# Mutating a nanobody against a DksA/traR zinc finger

The target was a DksA/traR C4-type zinc finger from Actinomycetes.

Target sequence: MNTHTQESPADVRHSIDMVLKDAEASRQRQLDDLPPPRDGDPTPASAHRQTVARILAEIRAARRRLADGTFGLCERCRKRIPAERLELRPWTSVCVRCAGV

Starting nanobody, numbered sequentially along the chain: EVQLVESGGGVVQPGGSLRLSCAASGFTFSRSPMYWYRQAAGIERELIASISPSGSTDYVKSVKGRFTISRDNSENTMYLQMNSLRAEDTGLYYCATFAFSRGDGLLGAHWGQGTLVTVSS

Co-folded model of the target and the binder:
């Protein structure tokens, strides 16, 4: 009855994808609530829109890595990204060492 | 350490209602998806309902419209309201989570001990 430390890979993938889907929906709502771009001139609202759109793209890429089986691996060094870093930002694609350049 | 404690199980007549609770500790509940599973005798444990950190829900067909999953992130507690209970709902009900747990360093699924629901005429 007490099997707290082991799970099937399907359960893990489903759980991670649920967290990523939740983050994706949140960022999509932020984007939908921002005024559409009107001009080519940069504004504070346009810069904020670009930031939200970039994060949304990162979340979508993380979902693709999950489907491909490469979620949690650093894109630069191929080592596992620490769980603490994934807790804070599940769409992270590089470990702390590689992020620091 | 991650702990999940279910309560609220019991014996109920067909058509009756029960409300299950899952008290959680040892991880960041508000960032974790939560699940209800059930296990009837001789059958593999089945997922019946899920709830995302922000409260988005999903259900299997056999319970949709009868069961409602909810969460209170301020109380670290998940609930399952079960209405229109049937004999086939009899089983052990487990809460579960996947946690990016900071405290114990574990990344994976965690389970409670289960609470028994018996629907008997």
């Amino acid at each position: 009855m007490n099997t707290h430390t082991q799970e099937s890979p399907a359960d893990v993938r489903h759980s991670i994808d649920m967290v990523l889907k939740d983050a994706e929906a949140s960022r999509q709502r932020q984007l939908d609530d921002l005024p559409p771009p009107r001009d080519g001139d940069p504004t504070p609202a346009s810069a904020h829109r670009q930031t939200v759109a970039r994060i949304l793209a990162e979340i979508r890429a993380a979902r693709r890595r999950l489907a491909d089986g490469t979620f949690g691996l650093c894109e630069r060094c191929r080592k596992r990204i620490p769980a603490e870093r994934l807790e804070l930002r599940p769409w992270t694609s590089v470990c702390v060492r590689c992020a620091g350049v | 350490e991650v702990q999940l404690v279910e309560s609220g199980g019991g014996v109920v007549q067909p058509g009756g209602s029960l409300r299950l609770s899952c008290a959680a500790s040892g991880f960041t509940f508000s960032r974790s998806p939560m699940y209800w599973y059930r296990q009837a005798a001789g059958i593999e444990r089945e997922l019946i309902a899920s709830i995302s950190p922000s409260g988005s829900t999903d259900y299997v067909k056999s319970v949709k419209g009868r069961f409602t999953i909810s969460r209170d992130n301020s109380e670290n507690t998940m609930y399952l309201q079960m209405n229109s209970l049937r004999a086939e709902d009899t089983g052990l009900y487990y809460c579960a989570t996947f946690a990016f747990s900071r405290g114990d360093g574990l990344l994976g699924a965690h389970w409670g001990q289960g609470t028994l629901v018996t629907v008997s005429s």

All structures and binding effects here were computed, and would need experiments to confirm them.

## Step 1: Gly108Phe

The Gly108Phe variant's predicted affinity for the target decreased. Gly108, in the binder's CDR3, had only grazed target Glu7, and the variant could not be placed reliably. An aromatic ring may have suited that acidic neighborhood poorly.

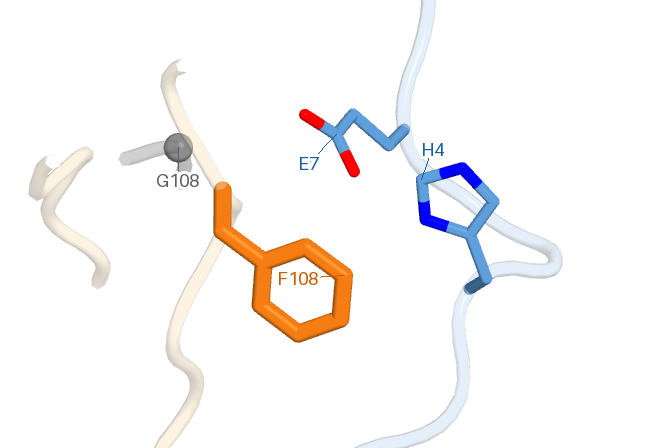
Gly108Phe near target His4 and Glu7, with the old side chain gray, the new one orange and target residues blue. Throughout, dashed lines are the polar contacts of just the one model drawn; the text goes by what most predictions agree on, which may be fewer bonds.

## Step 2: Ile51Asn and Phe98Tyr

With Ile51Asn and Phe98Tyr included, the binder was predicted to fall far short of the incumbent, the best design so far. Ile51 in CDR2 had brushed target Met18, while Phe98 in CDR3 had rested against target Val12, Ser15 and Ile16. Both mutations added polarity, but no dependable complex emerged to show which mattered.

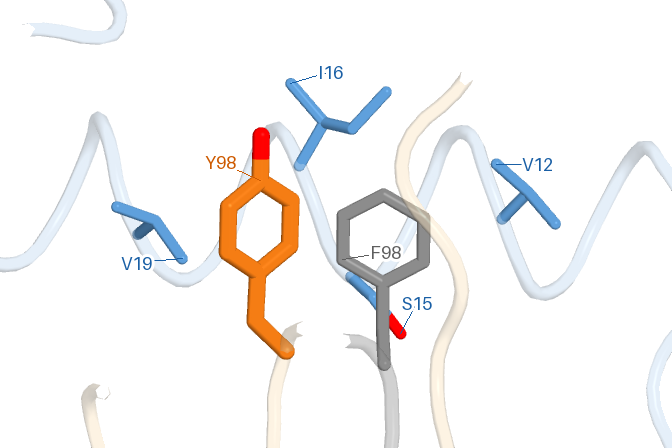
Phe98Tyr with target Val12, Ser15, Ile16 and Val19.

## Step 3: Thr28Ser and Arg31Leu

Once Thr28Ser and Arg31Leu were introduced into CDR1, the modelled binder bound about as before. Ser28 turned a marginal contact with target Glu87 into a hydrogen bond. Leu31 kept arginine's faint contact with target Val19 but lost those with Glu87 and Leu88. Neither mutation was kept.

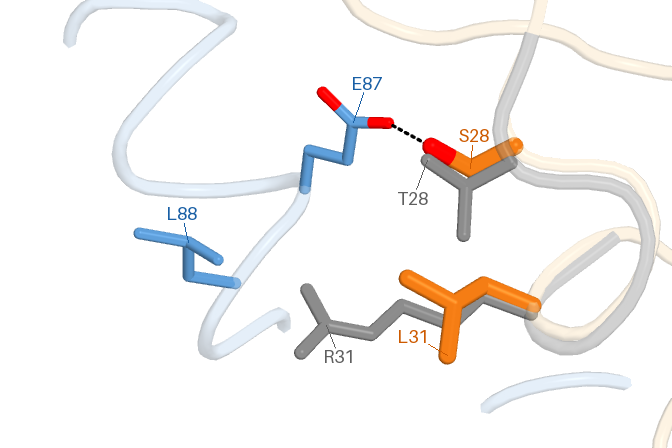
Thr28Ser and Arg31Leu beside target Glu87 and Leu88.

## Step 4: Arg31Tyr and Pro33Gln

Arg31Tyr with Pro33Gln was predicted to strongly disfavor complex formation. In CDR1, Arg31 had been peripheral, whereas Pro33 had nestled against target Ser15, Met18 and Val19. The variant's placement was uncertain, but flexible, polar glutamine plausibly fitted this largely nonpolar helical patch less well.

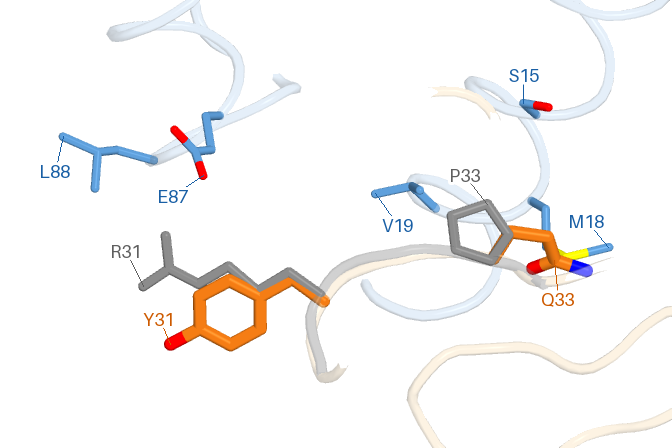
Arg31Tyr and Pro33Gln overlaid on the earlier pose, with target Ser15, Met18, Val19, Glu87 and Leu88.

## Step 5: Ser54Ala and Leu107Lys

With Ser54Ala and Leu107Lys, predicted affinity increased, and this variant became the incumbent. In CDR2, Ala54 kept the backbone hydrogen bond to target Asp22 and replaced serine's side-chain bond with packing. In CDR3, Leu107 had leaned on target Ala83, whereas Lys107 lay loosely near target Glu7 and Val12.

The whole binder shifted. Its Tyr35 switched a hydrogen bond from target Ser15 to His14, and its Phe98 exchanged target Ile16 for Asp11 and gained a backbone hydrogen bond with Ser15. Neither mutation could be credited alone.

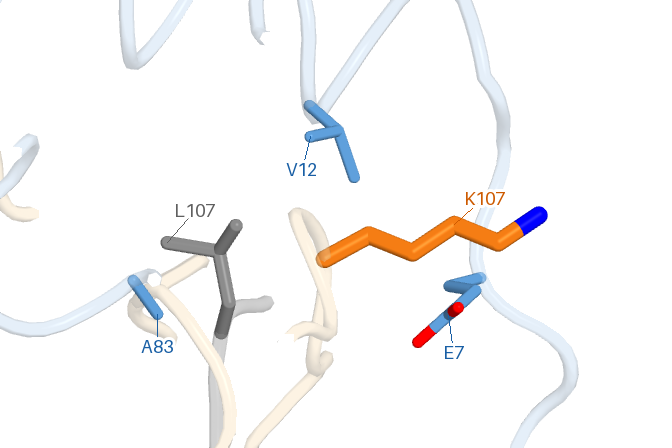
Leu107Lys with target Glu7, Val12 and Ala83.

## Step 6: Ser52Arg and Lys107His

As long as it carried Ser52Arg and Lys107His, the binder was expected to trail the incumbent badly. Ser52 in CDR2 had hydrogen-bonded to target Asp22, while Lys107 had only skimmed target Glu7 and Val12. No reliable pose resulted. Arginine may have been too long for serine's site, despite its complementary charge.

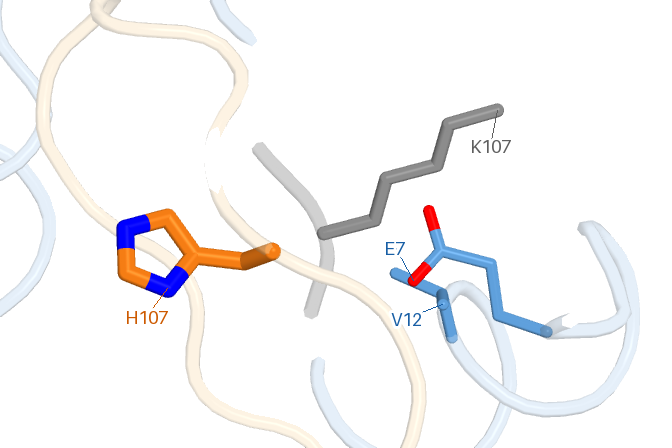
Lys107His overlaid on the earlier pose, near target Glu7 and Val12.

## Step 7: Asp104Pro and Gly108Arg

Once Asp104Pro and Gly108Arg entered CDR3, the binder was predicted to bind more tightly, and both were carried forward. As before, position 104 only grazed target Arg80, and position 108 target Glu7. The gains lay elsewhere: binder Arg102 formed a salt bridge with target Glu87, binder Gly103 made a backbone hydrogen bond to target Arg80, and binder Ser52 met target Met18. Proline restricts backbone motion and may have helped organize the loop.

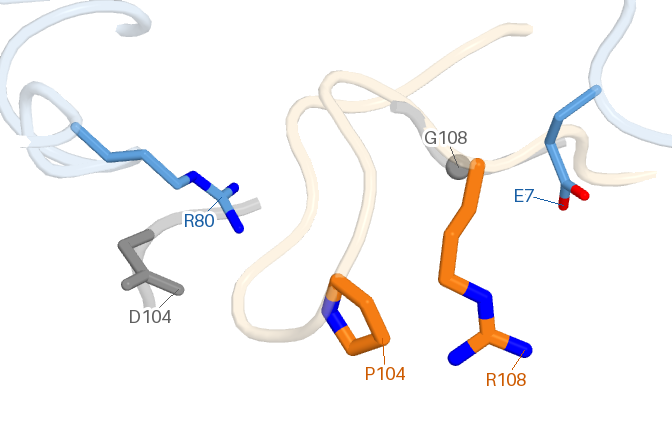
Asp104Pro and Gly108Arg near target Glu7 and Arg80, with the old binder overlaid on the new pose.

## Step 8: Phe98Tyr and Pro104Asp

Phe98Tyr with Pro104Asp disfavored complex formation in the prediction. Binder Tyr98 retained the ring's contacts with target Asp11, Val12 and Ser15 and added a hydrogen bond to Asp11. Asp104 stayed marginal to target Arg80, but the binder lost its Arg102 salt bridge and some packing on target Ile16 and Met18. The new hydrogen bond apparently could not compensate.

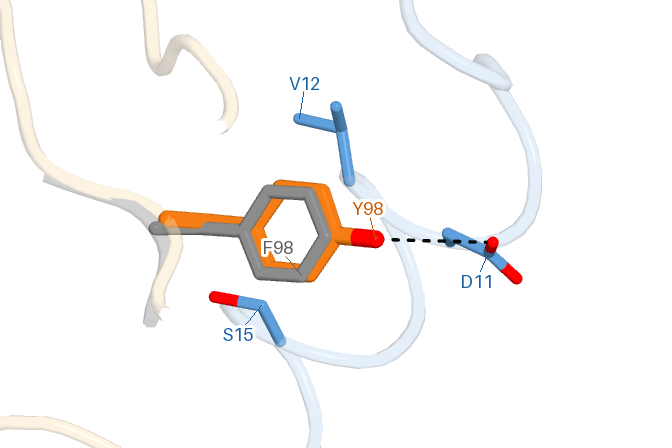
Phe98Tyr with target Asp11, Val12 and Ser15.

## Step 9: Ser52Glu and Leu106Ser

With Ser52Glu and Leu106Ser, computed affinity decreased sharply. No trustworthy complex was obtained, but the old contacts suggested two causes. Glutamate put negative charge where Ser52 had bonded to target Asp22, and serine removed the CDR3 leucine that had covered hydrophobic target Val12, Ile16 and Phe71.

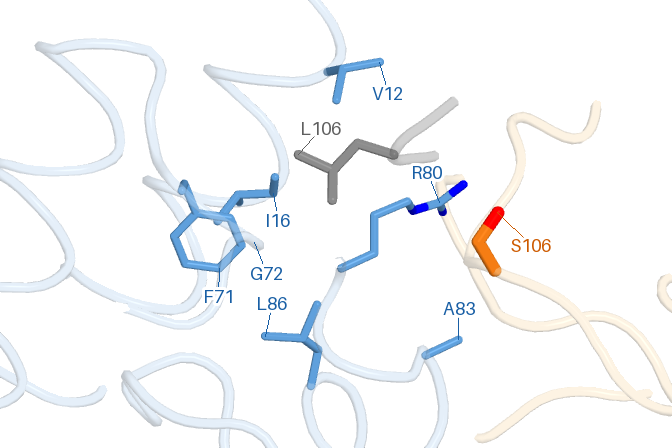
Leu106Ser overlaid on the earlier pose, with target residues including Val12, Ile16 and Phe71.

## Step 10: Pro104Asp

With Pro104Asp alone, the binder was predicted to underperform the incumbent. Either residue scarcely reached target Arg80, yet binder Phe100 lost target Ile16 and Phe71, and binder Arg102 lost its bridge to target Glu87. This isolated a benefit of proline, probably through loop shape, and meant that the loss in step 8 need not have come from tyrosine.

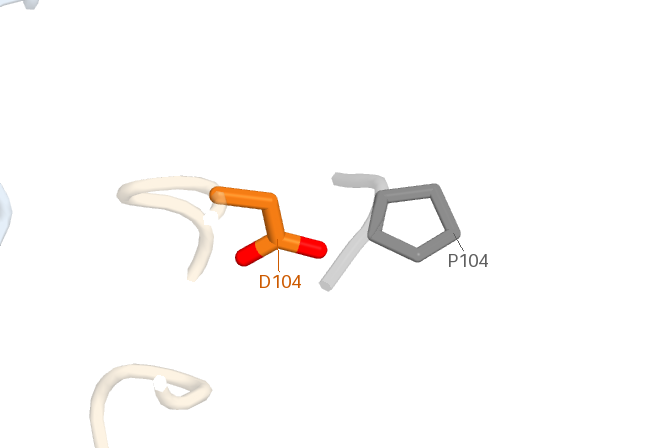
Pro104Asp, with the old binder overlaid on the new pose.

## Step 11: Ala99Val

Once Ala99Val was introduced, the modelled binder held the target more tightly and became the incumbent. Ala99 in CDR3 had made no steady contact, and valine only brushed target Glu87. These contacts did not explain the gain.

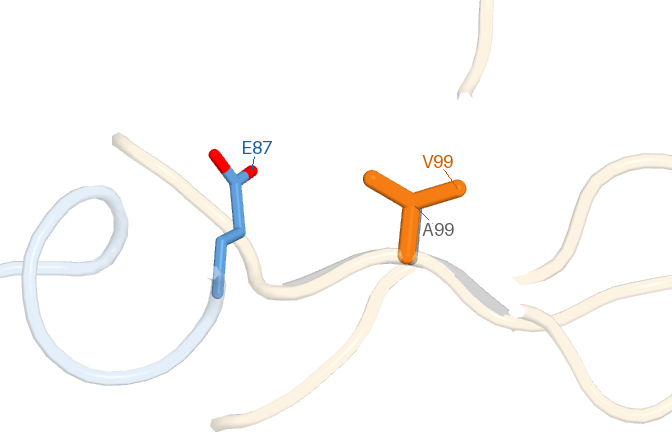
Ala99Val near target Glu87.

## Step 12: Lys107Thr and Arg108Asn

Lys107Thr with Arg108Asn was computed to disfavor complex formation. In the current incumbent, Lys107 lay along target Val12 and Ile16 and hydrogen-bonded to Ser15, while Arg108 formed a salt bridge with target Glu7. Thr107 kept the Val12 contact and bonded to Glu7, but Asn108 hardly reached Glu7, and binder Leu106 lost Val12. Reach and positive charge both plausibly mattered.

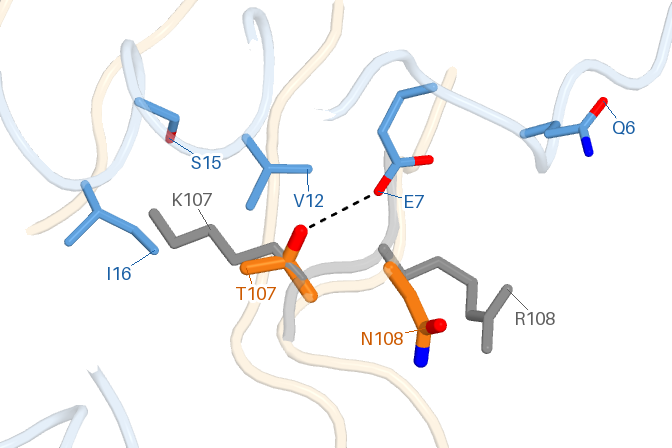
Lys107Thr and Arg108Asn with target Gln6, Glu7, Val12, Ser15 and Ile16.

## Step 13: Arg31Lys and Phe98Asn

With Arg31Lys and Phe98Asn, predicted affinity fell steeply. Binder position 31 remained peripheral. Asn98 kept target Ser15 but gave up Asp11 and Val12, and binder Phe100 lost target Ile16, Phe71 and Ala83. Removing the aromatic ring was the likelier cause, though it was not tested alone.

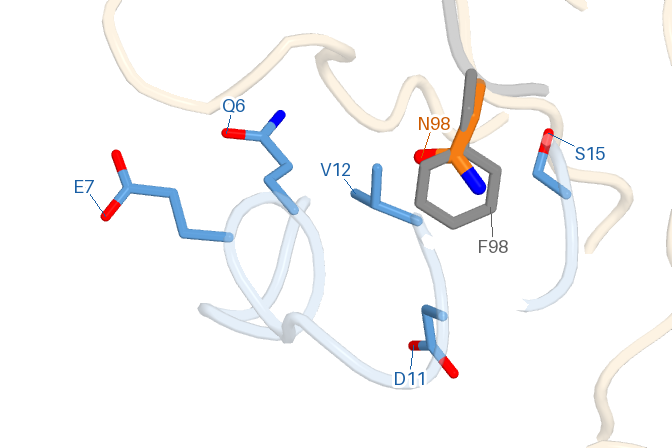
Phe98Asn with target Gln6, Glu7, Asp11, Val12 and Ser15.

## Step 14: Pro33Gln and Arg102Ala

As long as Pro33Gln and Arg102Ala were included, the binder was expected to lag far behind the incumbent. The variant could not be positioned with confidence. It lacked both the proline that had fitted target Ser15, Met18 and Val19 and the arginine that had touched target Ala83 and paired with Glu87. Either loss could have been responsible.

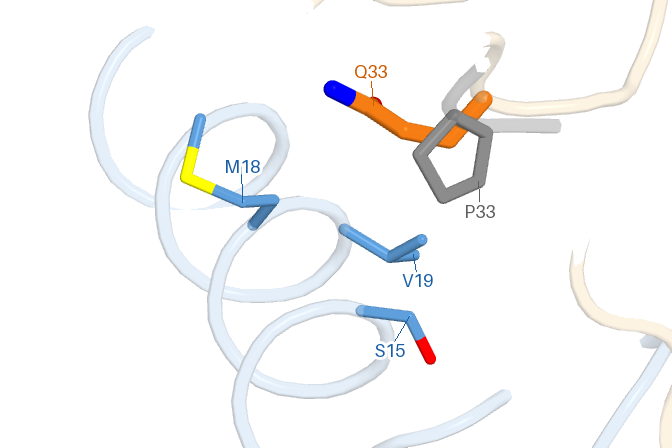
Pro33Gln with target Ser15, Met18 and Val19.

## Step 15: Ser52Asp and Ser101Val

Once Ser52Asp and Ser101Val were made, the binder was predicted to bind far more loosely, with no dependable pose. Ser101 in CDR3 had merely skimmed target Ala83, whereas Ser52 had engaged target Met18 and Asp22. Repulsion between the two aspartates was a plausible explanation.

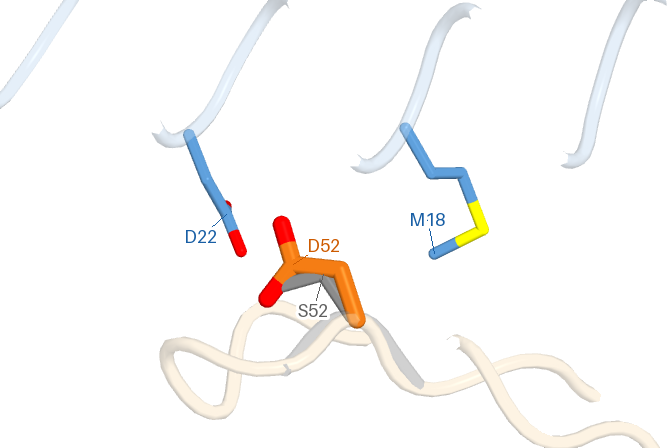
Ser52Asp overlaid on the earlier pose, beside target Met18 and Asp22.

## Step 16: Pro53Ile and Arg108Glu

Pro53Ile with Arg108Glu strongly disfavored the modelled complex. Pro53 in CDR2 had rested on target Val19, while Ile53 instead met target Asp22 through packing and a backbone hydrogen bond. Glu108 replaced the salt bridge to target Glu7 with a faint contact between like charges. Binder Pro33, Tyr35 and Ser52 also lost contacts, suggesting a poorer fit along the helix.

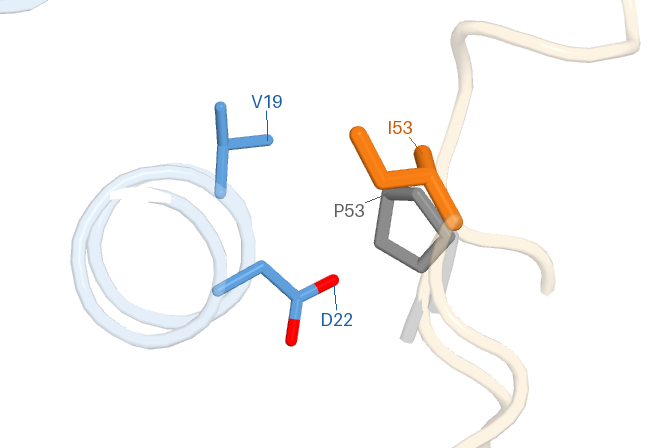
Pro53Ile with target Val19 and Asp22.

## Step 17: Ile51Met and Ser52Arg

With Ile51Met and Ser52Arg, predicted affinity dropped greatly, and no reliable complex emerged. Binder Ile51 had only grazed target Met18, while Ser52 had sat against it and bonded to target Asp22. Every Ser52 replacement, positive or negative, accompanied a large loss, suggesting a need for a small, neutral side chain, although each came with a second mutation.

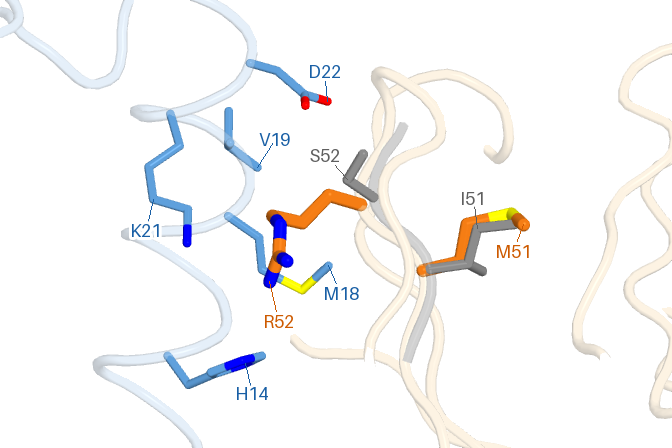
Ile51Met and Ser52Arg overlaid on the earlier pose, with target His14, Met18, Val19, Lys21 and Asp22.

## The final design and what the target wanted

The best design came from step 11 and carried Ser54Ala, Ala99Val, Asp104Pro, Leu107Lys and Gly108Arg. It was predicted to bind far better than the starting nanobody, through a confidently modelled interface.

Final sequence: EVQLVESGGGVVQPGGSLRLSCAASGFTFSRSPMYWYRQAAGIERELIASISPAGSTDYVKSVKGRFTISRDNSENTMYLQMNSLRAEDTGLYYCATFVFSRGPGLKRAHWGQGTLVTVSS

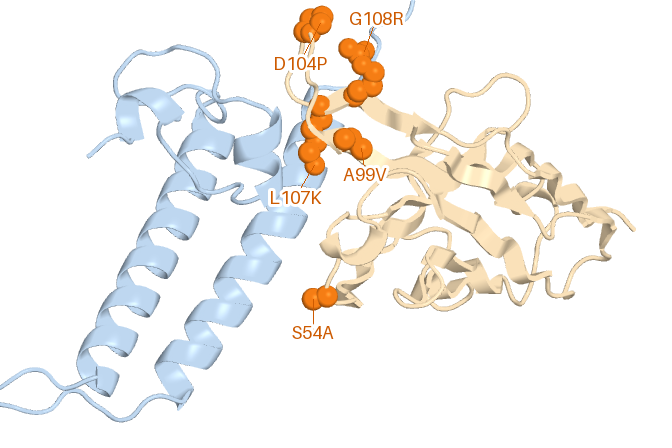
The final complex, with the target pale blue, the binder pale orange and side chains that differ from the start as orange spheres.

Along the target helix from Asp11 to Asp22, the predictions favored compact binder residues around target Met18, Val19 and Asp22: Pro33, Pro53, Ala54 and a hydrogen-bonding Ser52. Aromatic residues served the other end, with binder Phe98 against target Val12, and binder Tyr35 and Tyr37 bonding to target His14 and Asp11, respectively.

In CDR3, they favored hydrophobic Phe100 and Leu106 over target Ile16 and Phe71, a long Lys107 reaching target Ser15, and positive Arg102 and Arg108 opposite target Glu87 and Glu7. Binder Pro104 and Val99 each helped despite minimal contact.

The changes to avoid, inferred mostly from paired mutations, were charge or bulk at binder position 52, glutamine at 33, small polar residues at 98 or 106, aspartate at 104, and loss of the arginines facing the target's glutamates.